A binder for this site has to cover exposed hydrophobic side chains while accommodating the charged groups and backbone atoms between them, all spread over helices, strands and loops. The target is the bacterial UPF0102 protein A2W70_00760, or possibly one domain of it, and the binder is an 85-residue minibinder. All structures and effects on binding here come from computed models of the interface, not from measurements.

Target sequence: MTKVTLGKYGEDLACRYLQKQGYKILERNFRIRGGEIDIVAIDGQTLVYVEVKARTSYQFGLPEESITPFKIKFLQRAAKFYRNNRRNLPELERIDVVAVDLIDSQNPQFRLIKNAAF

Starting binder: MKENVVVLDFRVFYLIMRILLNLAEKIFNKSEESREFYKNLQRFYKRIMMNVDDETKLVKMSKEDFKEFIEILEKLIELLKEASQ

This is the structural model for those sequences.
């Protein structure tokens, strides 16, 4: 499986997982110059920007341990542009992370970290 | 001699803010005051993050920033006490 294919597959799984958690998916792969959001969704009355982290090998640590100031700023920039170009979005917002473990590709594992940044 | 600057490792600041945001989220539906507090906390977080050096990963708070942070903690405690009644 190529790196591009792994990323897309992990994102597809994350979307289905989020839907099972009650999220309403609004958009995927929102991109601007200097920013990107993997998934934009609604959780209740909150607009949620989701970062997906997929892996196929053992890596120790929590997904938030790989979050850097640069990544936070990168997400914040994209979130600002997303909101500025749309209407009727929830007033509240947050950033979540979905970790997708594909060590066993037949038994994917998920961790949802709400308010992982912002 | 030296500035009144509080300096934290980014990962420490990040964990602190995550805890505060999760607590504020648990009570934000209790009142308009709690909802405004949640937004204020997010604005503070964003503002501090804008000044974090990506290379050193140090969070530096001016005397004014730290005073604001203390006020935020005091307000959160007040709101949590009200929510527990």
């Amino acid at each position: 499986m190529t790196k591009v294919t792994l990323g897309k597959y992990g994102e597809d799984l994350a979307c289905r997982y989020l839907q099972k958690q009650g999220y309403k998916i609004l958009e995927r792969n929102f991109r601007i110059r200097g920013g990107e959001i993997d998934i934009v969704a609604i959780d209740g009355q909150t607009l949620v920007y989701v970062e997906v982290k997929a892996r196929t090998s053992y890596q120790f640590g929590l997904p938030e341990e790989s979050i850097t100031p640069f990544k936070i700023k990168f997400l914040q920039r994209a979130a600002k542009f997303y909101r500025n170009n749309r209407r009727n979005l929830p007033e509240l917002e947050r950033i979540d992370v979905v970790a997708v473990d594909l060590i066993d590709s037949q038994n994917p594992q998920f961790r949802l970290i709400k308010n992982a940044a912002f | 001699m030296k500035e009144n600057v509080v300096v934290l490792d980014f990962r420490v600041f990040y964990l602190i803010m995550r805890i505060l945001l999760n607590l504020a989220e648990k009570i934000f539906n209790k009142s308009e005051e709690s909802r405004e507090f949640y937004k204020n906390l997010q604005r503070f977080y964003k503002r501090i993050m804008m000044n974090v050096d990506d290379e050193t990963k140090l969070v530096k708070m001016s005397k004014e920033d730290f005073k604001e942070f203390i006020e935020i903690l005091e307000k959160l405690i007040e709101l949590l006490k009200e929510a527990s009644q």

The binder presents helix 1, helix 2 and nearby loops to the target. Each variant is built on and compared with the parent, the best design up to that point.

## Position 14

What does Y14Q in the binder's helix 1 do? It is predicted to strengthen binding greatly. Tyrosine lies against target I72 and A116 and hydrogen-bonds to the A116 backbone, whereas glutamine meets target S66 and bonds to the I67 backbone. Binder R18 also gains a salt bridge to target E65. A slimmer side chain that can still bond to backbone seems to fit better here. This variant becomes the parent.

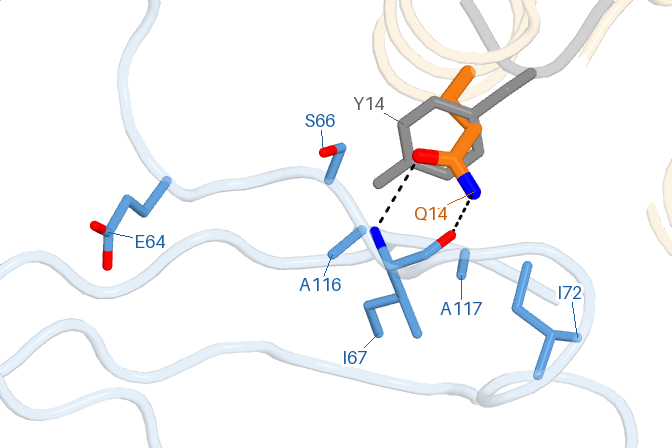
Y14Q near target S66, I67, I72 and A116, with the old side chain gray, the new one orange and target residues blue. Only one of the repeated predictions is pictured each time, with dashes for its possible hydrogen bonds; the description keeps to bonds found in a majority of the models.

## Position 15

How does L15M, also in helix 1, compare? Predicted binding is essentially unchanged. Neither hydrophobic side chain keeps up contact with the target, which probably explains the indifference. The parent stays.

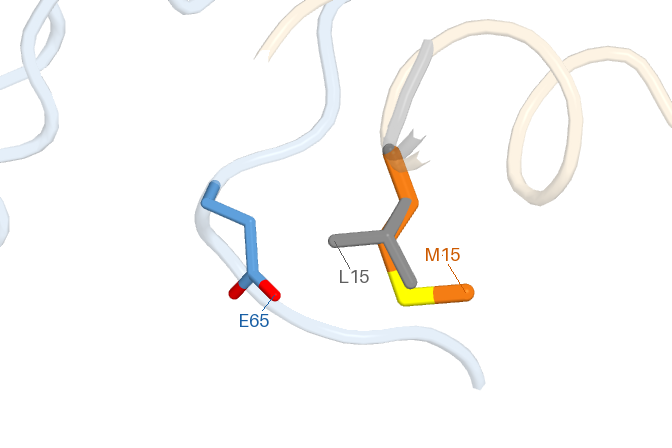
L15M shown with target E65.

## Positions 11, 18 and 45

What happens when R11K and R18Q in helix 1 accompany Y45H in helix 2? The modelled interaction gets much weaker. K11 only grazes target S66, which arginine lay against. Neutral Q18 loses the salt bridge to target E65 and the contacts with I113 and A116, retaining N115. H45 stays against target A117 and F118, but its backbone partner shifts from A116 to F118. The lost charge pair may matter, though no replacement is tested alone. None is kept.

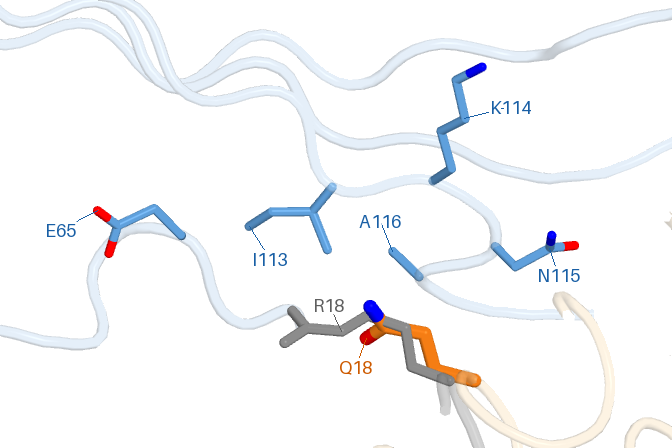
R18Q among target E65, I113, N115 and A116.

## Position 54

What follows from D54Q in a binder loop? The calculation has no real preference. In this parent, aspartate only brushes target P69, F70 and K73, and glutamine only brushes P69, so there seems little to lose. D54 remains.

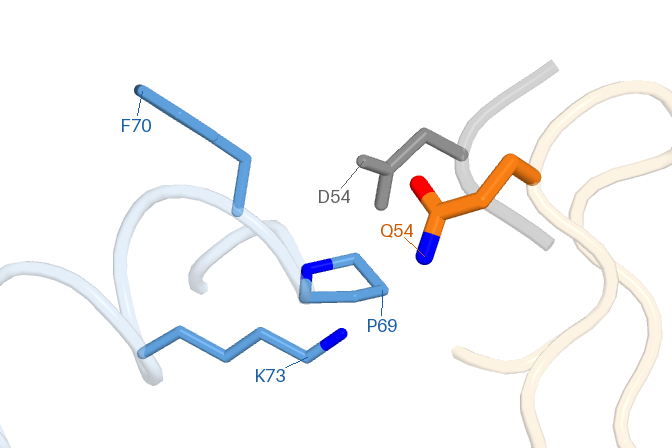
D54Q beside target P69, F70 and K73.

## Position 42

How does Q42R in helix 2 fare? It is strongly disfavored by the calculation. Glutamine hydrogen-bonds to the backbone of target E93 and lies against F118. Arginine trades both for contact and a salt bridge with E93, while binder R18 loses its bridge to target E65. The new charge pair apparently cannot make up for the shorter amide's fit. Q42 stays.

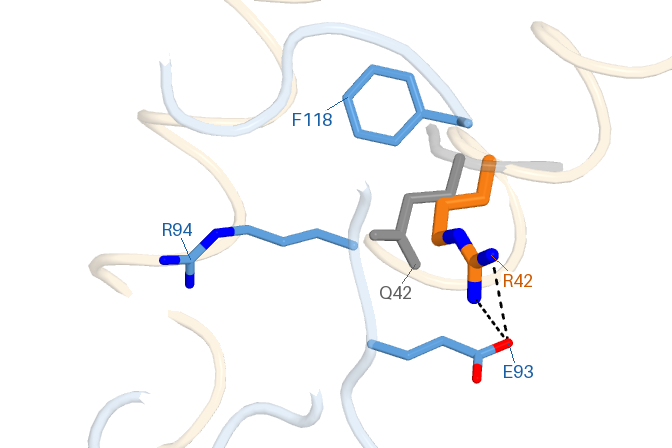
Q42R with target E93, R94 and F118.

## Position 10

What is the effect of F10D in helix 1? Predicted binding holds about level. Phenylalanine rests on target T68 and P69, aspartate on P69 alone. Binder V52 and D54 gain contacts with target K73 and F70, respectively, which may compensate. The ring appears dispensable in this parent, but the replacement is not adopted.

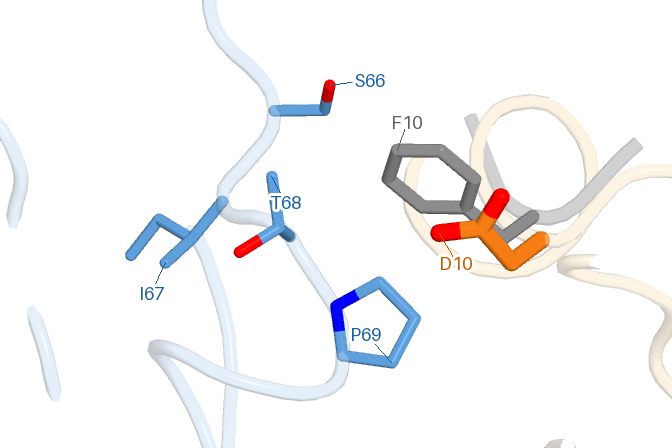
F10D next to target T68 and P69.

## Position 35

Where does R35Y in helix 2 leave the design? The modelled interaction is about as strong as before. Both side chains lie against target L92, and the hydrogen bond moves from target Q45 to E91. Either seems able to combine nonpolar contact with a polar tip. R35 is retained.

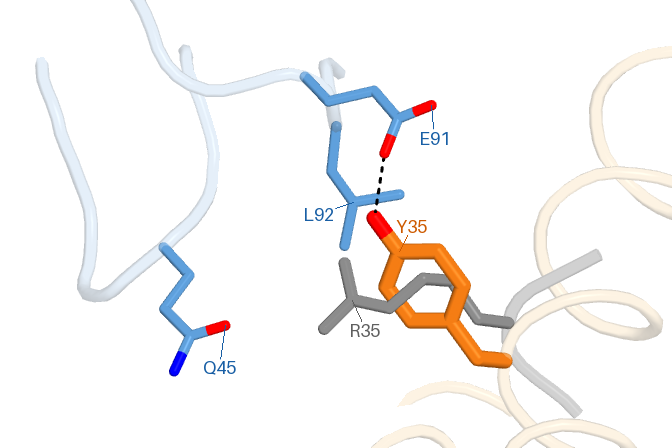
R35Y with target Q45, E91 and L92.

## Positions 45, 46 and 62

What do Y45R and K46Q in helix 2 do together with the loop replacement S62T? Predicted binding is improved. Like tyrosine, R45 lies along target A117 and F118, but it exchanges a hydrogen bond to the A116 backbone for bonds to the N115 and A117 backbone and the N115 side chain. Q46 keeps lysine's contacts with target Q76 and F118 and bonds to Q76 through its own backbone. Binder position 62 stays clear of the target.

Binder Q14 also shifts toward target I72 and A117, and binder R18 loses its bridge to target E65. Richer hydrogen bonding to the target's C-terminal tail may explain the gain, but credit cannot go to any one replacement. All three enter the new parent.

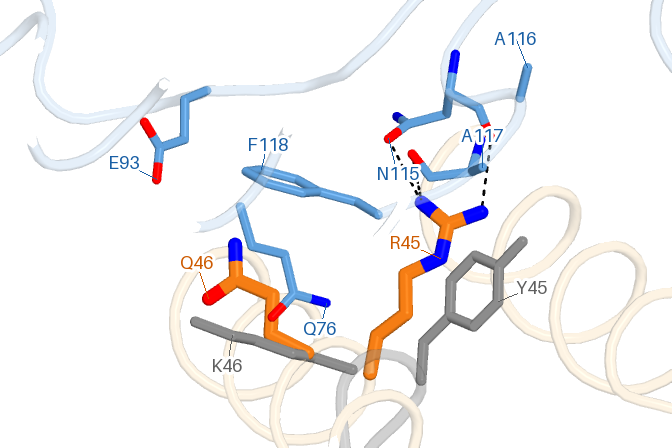
Y45R and K46Q with target Q76, N115, A117 and F118.

## Positions 18, 38 and 46

What comes of combining R18F in helix 1 with Y38T and Q46L in helix 2? The set is predicted to weaken binding sharply. F18 keeps target I113 but loses N115 and A116. T38 still touches target L92, without tyrosine's hydrogen bonds to N115 and the E93 backbone. L46 retains target Q76 and F118 but not the bond to Q76. Losing polar contacts is a plausible cause, although the effects cannot be separated. The parent stands.

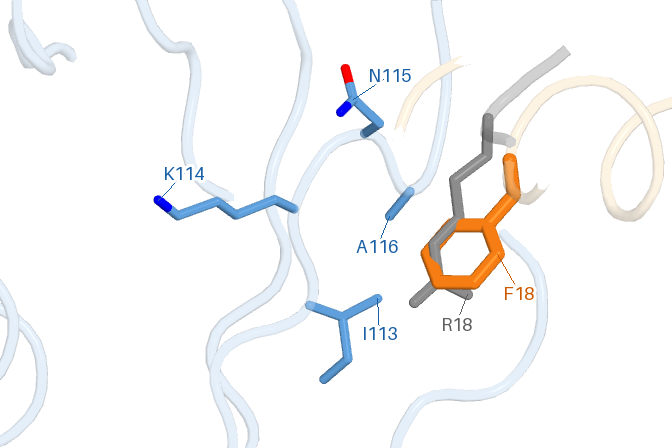
R18F beside target I113, N115 and A116.

## Position 49

How does the interface respond to M49Y in helix 2? Predicted binding is greatly reduced. Methionine spans target P69 and I72, while tyrosine touches only I72. Binder Q14 also loses target I72, A117 and its bond to the F118 backbone. The rigid ring may disturb a patch that flexible methionine can mold to. M49 stays.

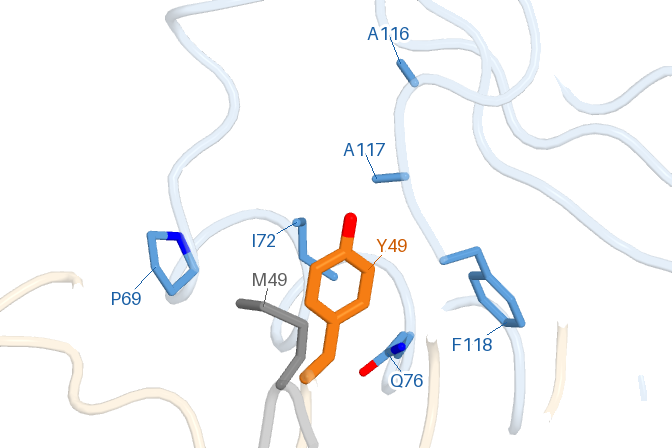
M49Y near target P69, I72 and F118.

## Position 21

What does L21K in helix 1 bring? The calculation disfavors it heavily. Leucine sits against target N115, whereas lysine bonds to the backbone of target E93. Binder R18 loses target I113, and binder N22 loses its bond to the target K114 backbone. The charge seems to seek a different partner and unsettle helix 1. L21 is kept.

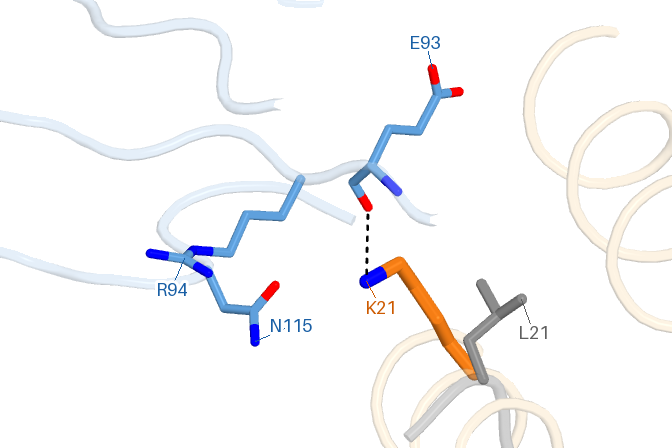
L21K with target E93, R94 and N115, the old binder laid onto the new pose.

## Position 11

How does R11Y in helix 1 compare with the parent? The modelled interaction gets weaker. Arginine only skims target E65, while tyrosine lies against it and bonds to its backbone. However, binder R45 loses its bond to the target N115 side chain, and binder Q46 loses target Q76. The local gain may come at the expense of helix 2. R11 remains.

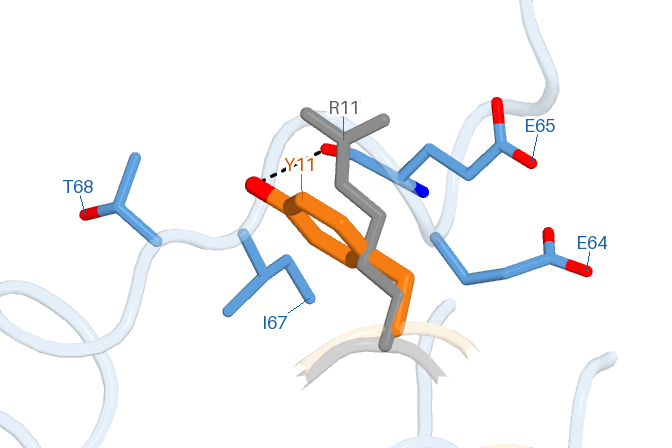
R11Y beside target E64 and E65.

## Position 46

What happens with Q46H in helix 2? Predicted binding is reduced by a large margin. Histidine still touches target Q76, bonding through its side chain instead of its backbone, but gives up target F118. Binder Q14 also loses its bond to the F118 backbone. A stiff ring may fit between these target residues less well than a flexible chain. Q46 stays.

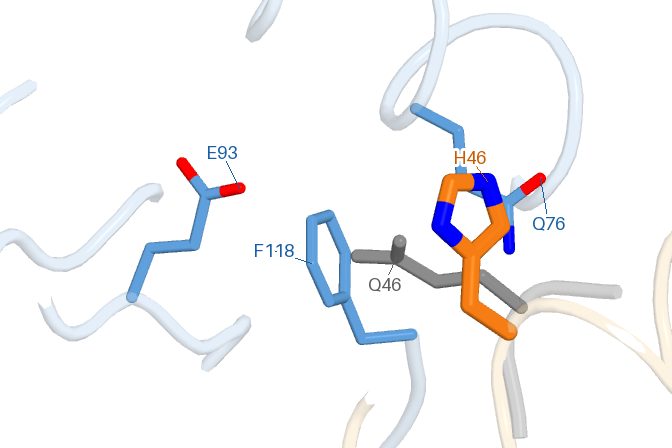
Q46H with target Q76, E93 and F118.

## Positions 10, 29 and 42

What results from F10L in helix 1, N29Q in the following loop and Q42L in helix 2? They are strongly disfavored by the calculation. In the parent, F10 covers target T68, P69 and I72, N29 has no lasting contact, and Q42 bonds to target N115 and the E93 backbone. The variant cannot be placed reliably, so its contacts offer no explanation. Leucine cannot make Q42's side-chain bonds, which makes it a suspect only. None is carried forward.

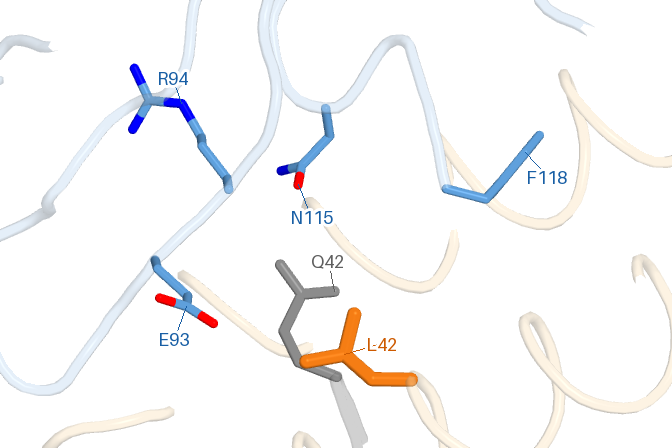
Q42L shown with target E93, R94, N115 and F118.

## Position 14 again

What does Q14L do in helix 1? It is predicted to weaken binding substantially. Glutamine now touches target I72 and A117 and bonds to the F118 backbone. Leucine touches I72 and F118 without that bond, and binder R18, L21 and N22 lose contacts along target I113 to N115. Taken with the tyrosine result, this suggests that the position needs both slimness and polarity. Q14 is retained.

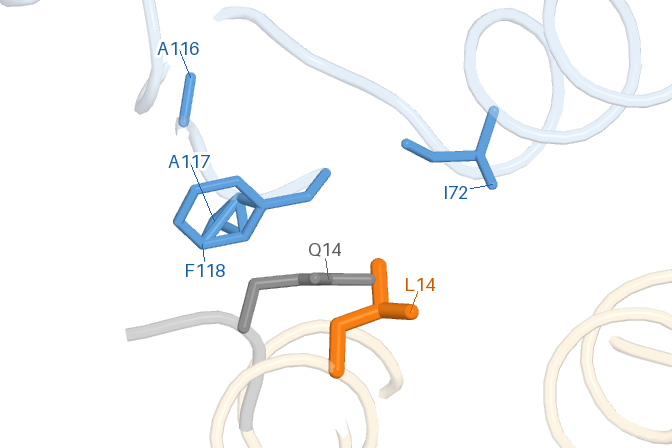
Q14L among target I72, A116, A117 and F118.

## Position 29

How does N29L fare in the loop after helix 1? Predicted binding is improved. Asparagine makes no lasting contact, whereas leucine settles against target L92, probably sheltering nonpolar surface from water. Binder N22, E25 and K39 also gain contacts with target K114, T46 and E91, respectively. The replacement is kept.

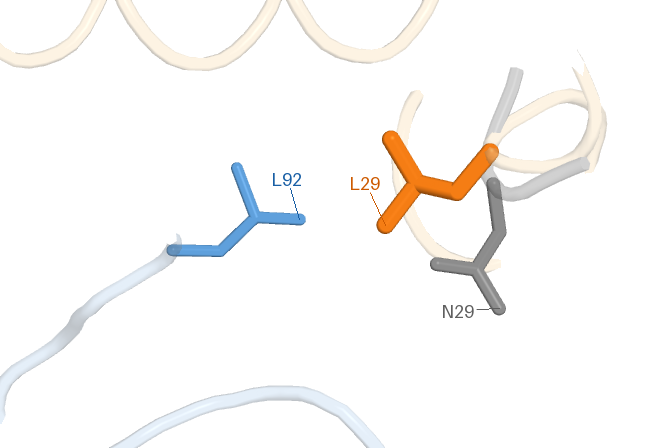
N29L beside target L92.

## What the predictions favor

The best design carries Y14Q, N29L, Y45R, K46Q and S62T. Its interface is modelled with confidence, and its predicted binding is far stronger than that of the start.

Final binder: MKENVVVLDFRVFQLIMRILLNLAEKIFLKSEESREFYKNLQRFRQRIMMNVDDETKLVKMTKEDFKEFIEILEKLIELLKEASQ

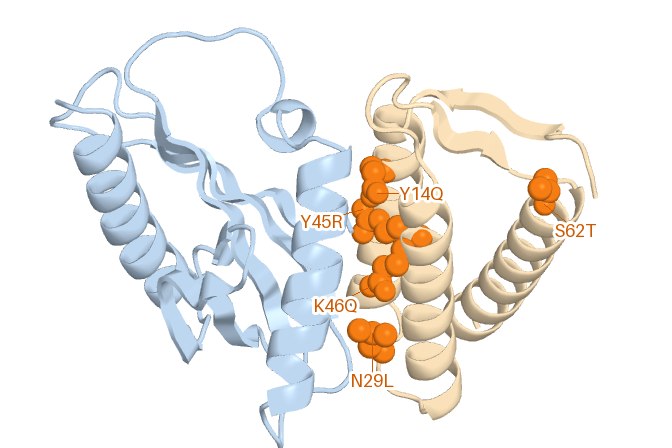
The whole final complex, with the target pale blue, the binder pale orange and side chains that differ from the start as orange spheres.

The predictions favor polar side chains around the target's tail, K114 to F118, and the E93 backbone. Slim glutamines at binder positions 14 and 42 supply hydrogen bonds there, alongside N22, Y38 and R45, while R18 lies along the tail and pairs with target E64. Flexible Q46 links target Q76 and F118. The cases for R18, Y38 and R45 rest on combined replacements, and N22 is never varied.

Hydrophobic side chains are favored at binder position 21 against target N115, at 29 against target L92, and at 49, where methionine covers target P69 and I72. Binder positions 10, 15, 35 and 54 tolerate the single replacements tried.

The calculation disfavors rings at binder positions 11, 46 and 49, tyrosine or leucine at 14, and positive charge at 21 or 42. An added salt bridge or hydrogen bond is not enough to raise predicted binding when established contacts are lost with it.